The target is a STAS domain-containing protein from Oceanospirillales.

Target sequence: MNTVEVTAPGKIALKGAVDVDTAAELEVAGMALIDSQVSPLWEVDLSAVTRADSAALALLLSWMRDAGNKQIGLTFTGFPDELMALAGVCGVDSLLPMA

Starting nanobody, numbered sequentially along the chain: QVQLQESGGGLVQAGGSLRLSCAASGTISGDYNMGWYRQAPGKEREFVATINQGGSTMYADSVKGRFTISRDNAKNTVYLQMNSLKPEDTAVYYCAVIILGIHPELYWGQGTQVTVSS

The two are predicted to dock like this:
């Protein structure tokens, strides 16, 4: 089971499996929440992500691109170790803003 | 740290105009966006307008065509020209500064009251 939801003003949580099968719907849902524009900076809490692959990384980068085009900043918290390691192998860990 | 000081709020008749200012002071490293948000009593804070370092702007649909955001980078100051004001524009208006980069930071002003009477 996977979801993205607002947990506080300017904060969303991504939960569950984020992989090739789930990422596209989660990307659309999450961006719709960010696009509500209640805050110029959103915190994305990843601590409840249970499984992630390269599609999860692509999702995060897509959110950064889309939010940036709307002058909305993102920061990420609670990175699972496996996702952080994947970001490092792919050379994009320095591109992900973290709180 | 960044400190924000808003000015220019007040009471105005419907159809009138106001110009808000917000000066940012303190240590700012790197690019930053500036913007205006507003909060009416009993409602959530909502987006009004934003402007990036290069001068590119975005507006909420409810204010598009009536409000104009601009910035003076030499003074670290953002302005909001509000024309054709309506009673529903009544709110506390907050300035926001978002410092960009790998460790983004958000600063809010204290707010300035805008009251539009019918």

All structures and effects on binding here are computed estimates, untested by experiment.

## Step 1: Glu105

Valine in place of the binder's Glu105, in CDR3, should come out far behind the starting design if tested. Glu105 only grazes target Leu41, yet the variant has no reliable bound pose. So small a contact does not explain the loss, and glutamate stays.

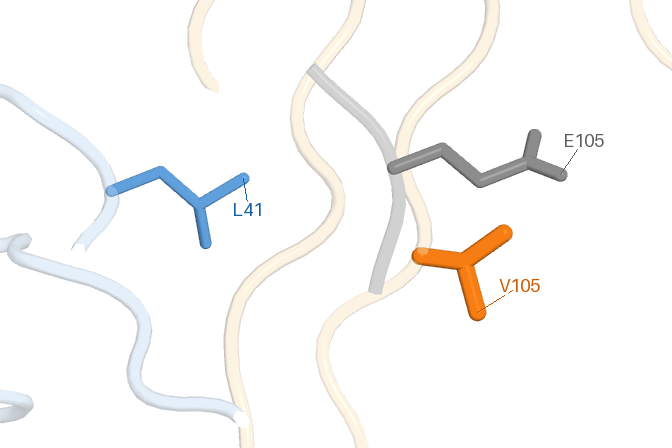
Valine (orange) in place of Glu105 (gray), with target Leu41 in blue. The close-ups each come from a single predicted structure, whose polar contacts are dashed; the text goes by what most predictions agree on, which may be fewer bonds.

## Step 2: Leu106

Glycine in place of Leu106, in CDR3, is predicted to reduce affinity. Leucine rests against target Pro40 and Leu41, whereas glycine hardly reaches Leu41, and binder Pro104 also loses its packing there. The leucine side chain probably both covers this hydrophobic patch and steadies the loop, and it is retained.

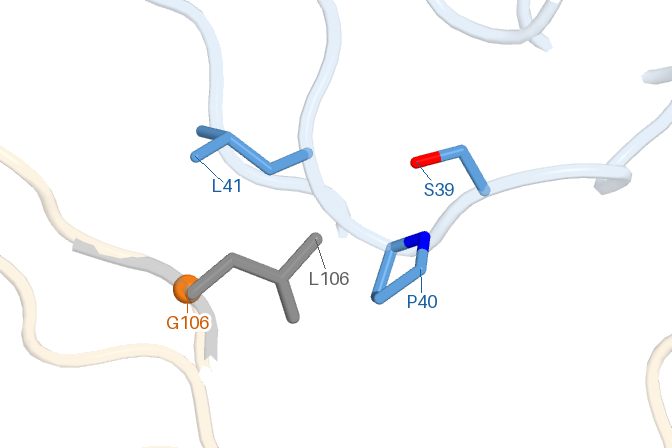
Glycine in place of Leu106, with target Ser39, Pro40 and Leu41.

## Step 3: His103

With phenylalanine in place of His103, in CDR3, the nanobody is expected to bind far less tightly than the running best. Histidine hydrogen-bonds to the backbone of target Met98, while the variant cannot be placed with confidence. A phenyl ring has no polar atom to make that bond, which likely accounts for the drop.

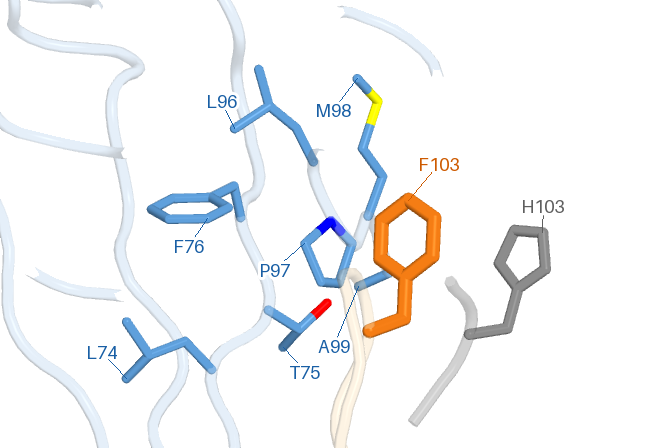
Phenylalanine in place of His103, overlaid on the earlier pose, with target residues including Thr75, Pro97 and Met98.

## Step 4: Asn33

Lysine in place of Asn33, in CDR1, should fall far short of the running best. Asparagine makes only glancing contact with target Gln71, and with lysine no convincing complex emerges. A positive charge may be hard to accommodate where the binder closes against the target and excludes water.

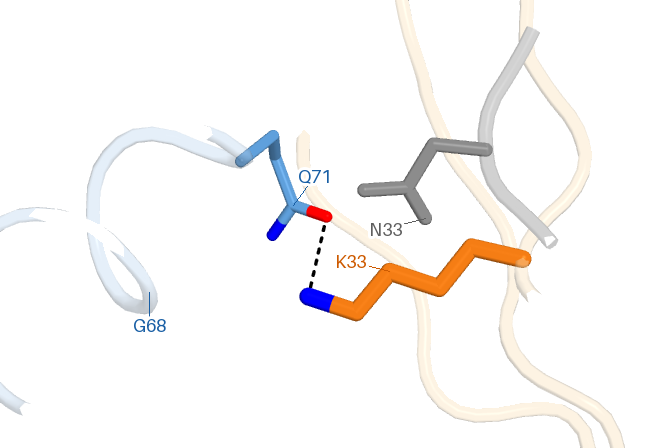
Lysine in place of Asn33, with target Gly68 and Gln71.

## Step 5: Asn52

Isoleucine in place of Asn52, in CDR2, sharply lowers the modeled affinity. Asn52 lies against target Gln71 and shares a backbone hydrogen bond with it; the variant's placement is uncertain. A branched, nonpolar side chain plausibly fits poorly beside the glutamine's amide.

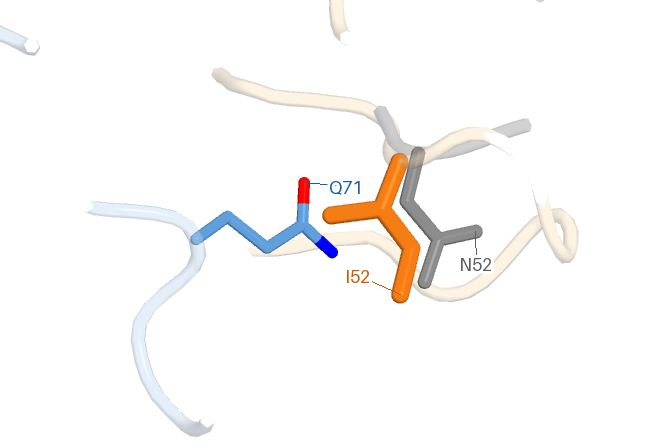
Isoleucine in place of Asn52, overlaid on the earlier pose, with target Gln71.

## Step 6: Leu106

With phenylalanine in place of the binder's Leu106, predicted binding is much weaker than for the running best. Leucine's fit against target Pro40 and Leu41 gives way to a poorly defined complex. Taken with the glycine result, this suggests that the site needs a particular size and shape as well as hydrophobicity. The starting design remains the running best.

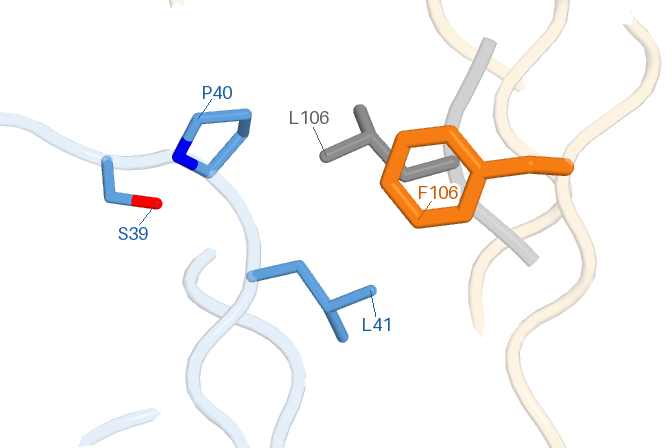
Phenylalanine in place of Leu106, with target Ser39, Pro40 and Leu41.

## Step 7: Ile102

Glutamine in place of Ile102, in CDR3, should come out ahead of the running best. The main-chain hydrogen bond with target Met98 survives, and glutamine adds a bond to the backbone of target Ser94. Its flexible, amide-tipped side chain offers polar chemistry that isoleucine lacks, a likely source of the gain. Gln102 is carried forward.

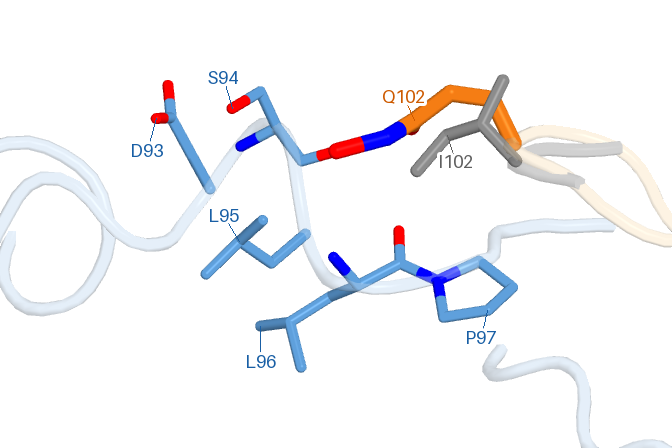
Glutamine in place of Ile102, with target Asp93 through Pro97.

## Step 8: Ile98

Methionine in place of the binder's Ile98, in CDR3, is computed to cut affinity severely. In the running best, isoleucine sits against target Pro40 and Leu41, but the variant finds no dependable pose. Both side chains are hydrophobic, so methionine's extra reach or lack of branching may be responsible.

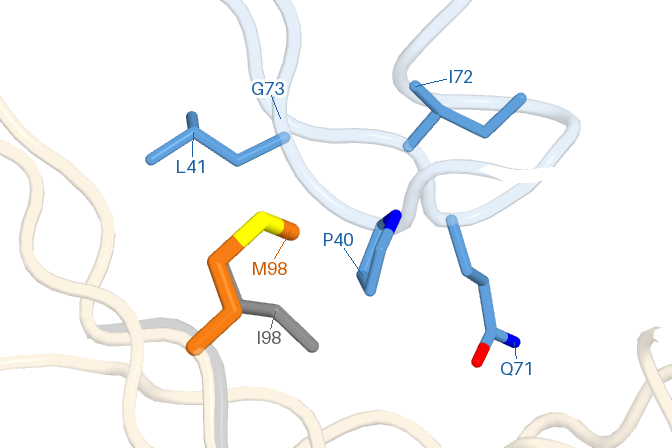
Methionine in place of Ile98, overlaid on the earlier pose, with target Pro40, Leu41 and Gln71 through Gly73.

## Step 9: Asn33

With lysine in place of Asn33, now alongside Gln102, the binder is again expected to hold the target far less tightly than the running best. Asparagine still just brushes target Gln71, and lysine again leaves the complex unresolved. The change in CDR3 does not appear to make a charge here any more acceptable.

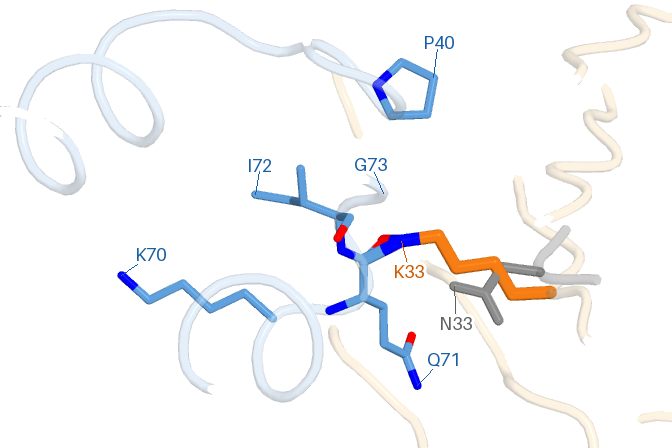
Lysine in place of Asn33, with target Pro40 and Lys70 through Gly73.

## Step 10: Ile98

Valine in place of the binder's Ile98 should outperform the running best. Valine keeps the packing against target Pro40 and Leu41, and binder Met58 gains contact with target Gln71. A shorter side chain that still branches near the backbone may let the two surfaces settle together more closely. Val98 joins Gln102 in the running best.

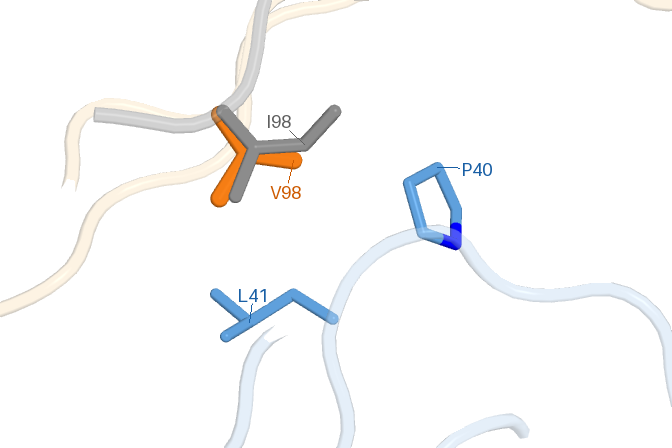
Valine in place of Ile98, with target Pro40 and Leu41.

## Step 11: Val98

Glycine in place of the binder's Val98 brings a large predicted loss of affinity. It removes the side chain that meets target Pro40 and Leu41, and no trustworthy pose remains. Trimming this far probably leaves a gap and loosens the base of CDR3, so valine stays.

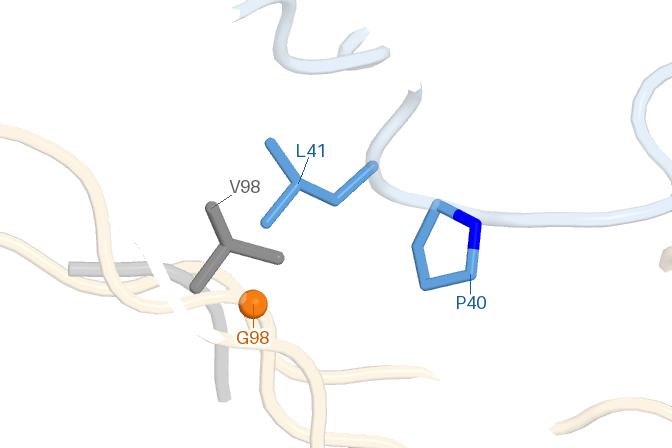
Glycine in place of Val98, with target Pro40 and Leu41.

## Step 12: Gln102

With aspartate in place of the binder's Gln102, modeled binding is far weaker than for the running best. Glutamine here bonds to the backbone of target Leu96 and keeps its main-chain link to target Met98, whereas the variant has no clear binding mode. Aspartate is shorter and cannot donate a side-chain hydrogen bond, and nearby target Asp93 may repel it.

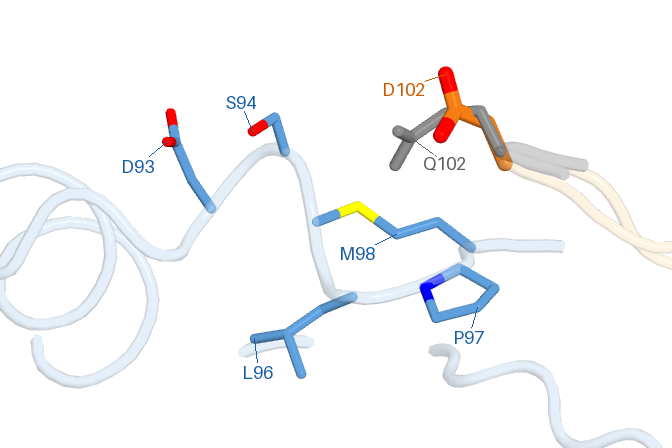
Aspartate in place of Gln102, overlaid on the earlier pose, with target Asp93, Ser94 and Leu96 through Met98.

## Step 13: Gly101

Glutamate in place of Gly101, in CDR3, should trail the running best by a wide margin. Glycine scarcely meets target Pro97, and the variant cannot be positioned reliably. The contacts offer little explanation, though the loop may depend on glycine's backbone freedom.

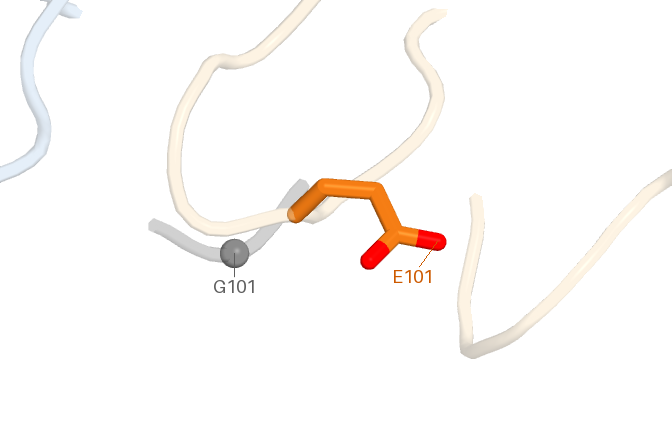
Glutamate in place of Gly101, overlaid on the earlier pose, with no target residue close enough to draw.

## Step 14: Ser56

Tyrosine in place of Ser56, in CDR2, is predicted to reduce affinity greatly. Serine has a backbone hydrogen bond with target Gln71; with tyrosine, the whole pose becomes doubtful. The bulky ring may disturb the way CDR2 fits around that glutamine.

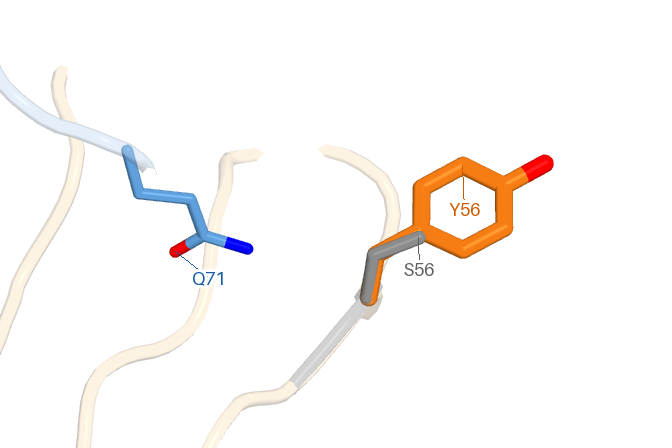
Tyrosine in place of Ser56, overlaid on the earlier pose, with target Gln71.

## Step 15: Glu105

With aspartate in place of Glu105, the binder is expected to attach much less tightly than the running best. Glutamate's contact with target Leu41 is marginal, yet shortening it leaves no credible pose. As with valine, the contacts do not explain the result, but keeping the negative charge appears insufficient.

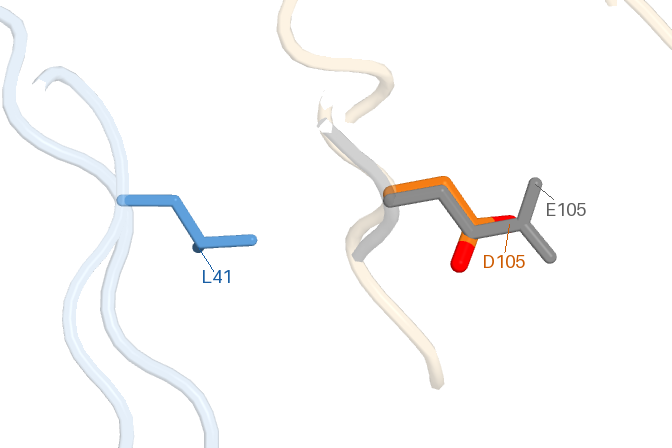
Aspartate in place of Glu105, with target Leu41.

## Step 16: Gly101

Phenylalanine in place of the binder's Gly101 should come out behind the running best. Glycine's faint touch on target Pro97 is gone, and the ring finds no lasting partner on the target. Binder Asn33 gains a hydrogen bond to the backbone of target Gln71, without offsetting the loss. Like the glutamate result, this suggests a loop shape that prefers glycine.

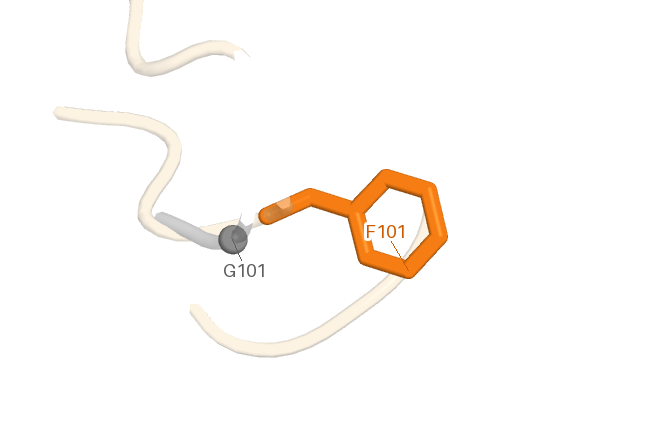
Phenylalanine in place of Gly101, with no target residue close enough to draw.

## Step 17: Asn33

Phenylalanine in place of the binder's Asn33 is predicted to enhance affinity. Where asparagine only skims target Gln71, the ring packs against target Pro40, Gln71 and Ile72. Binder Thr50 and Ile51 lose their hydrogen bonds to Gln71, but the broader packing apparently outweighs them. Since a large neutral residue fits, size alone is unlikely to explain the lysine results. Phe33 is carried forward.

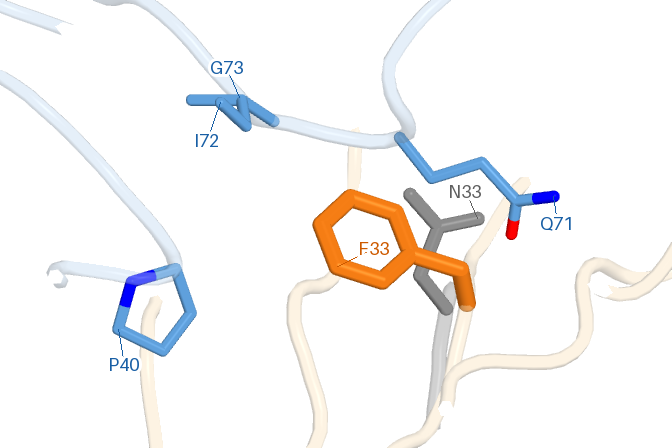
Phenylalanine in place of Asn33, with target Pro40, Gln71, Ile72 and Gly73.

## Step 18: Ser56

With asparagine in place of Ser56, the nanobody is expected to bind about as tightly as the running best. The backbone hydrogen bond with target Gln71 persists, and binder Thr50 and Asn52 gain hydrogen bonds to the same residue, for no clear net benefit. A small polar side chain seems tolerated where tyrosine is not, and serine is kept.

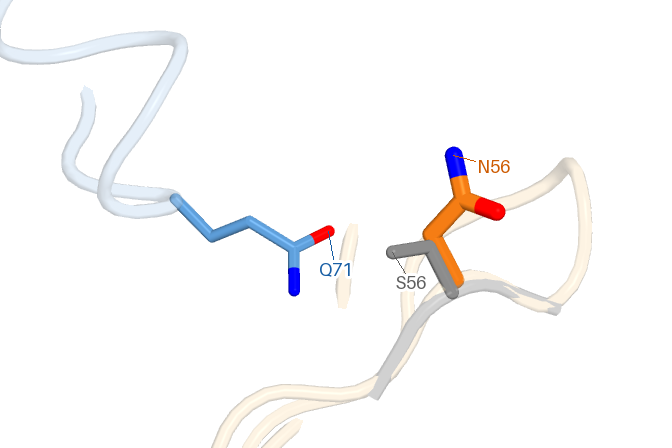
Asparagine in place of Ser56, with target Gln71.

## What the target favors

The best design overall has phenylalanine in place of Asn33, valine in place of Ile98 and glutamine in place of Ile102. It is predicted to bind far better than the start, with a confidently modeled interface.

Final sequence: QVQLQESGGGLVQAGGSLRLSCAASGTISGDYFMGWYRQAPGKEREFVATINQGGSTMYADSVKGRFTISRDNAKNTVYLQMNSLKPEDTAVYYCAVVILGQHPELYWGQGTQVTVSS

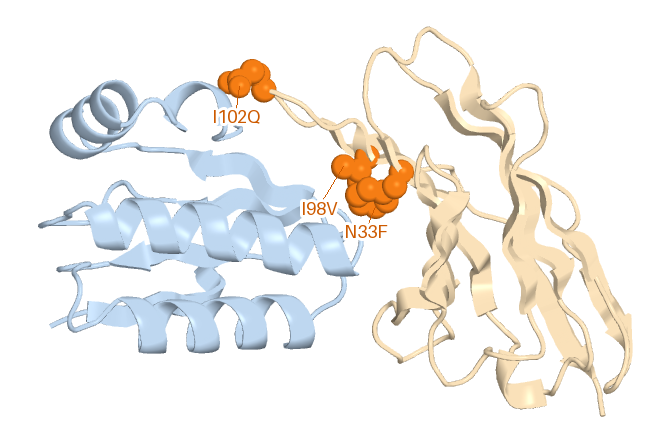
The final complex, with the target pale blue, the binder pale orange and the changed side chains as orange spheres.

The predictions favor closely fitted hydrophobic cover for target Pro40 and Leu41. On the binder, that means valine at 98, leucine at 106 and phenylalanine at 33, supported by Pro104 and the framework aromatics Tyr37 and Trp108, with Phe47 on neighboring target Val38. Around target Gln71, they favor small polar residues at binder positions 52 and 56, with Thr50 and Met58 supplying packing.

Near the target's C-terminus, binder Gln102 and His103 hydrogen-bond to the backbone of target Met98, and side chains able to donate a hydrogen bond seem preferred at both positions. Glutamine's additional bond shifts between models and is absent from the final one, so no particular partner should be relied on.

The predictions also favor keeping binder Gly101 and Glu105, despite their minimal contact. They argue against lysine at 33, aspartate at 102, isoleucine at 52, tyrosine at 56 and phenylalanine at 103, and against either removing the side chains at 98 and 106 or making them longer or bulkier.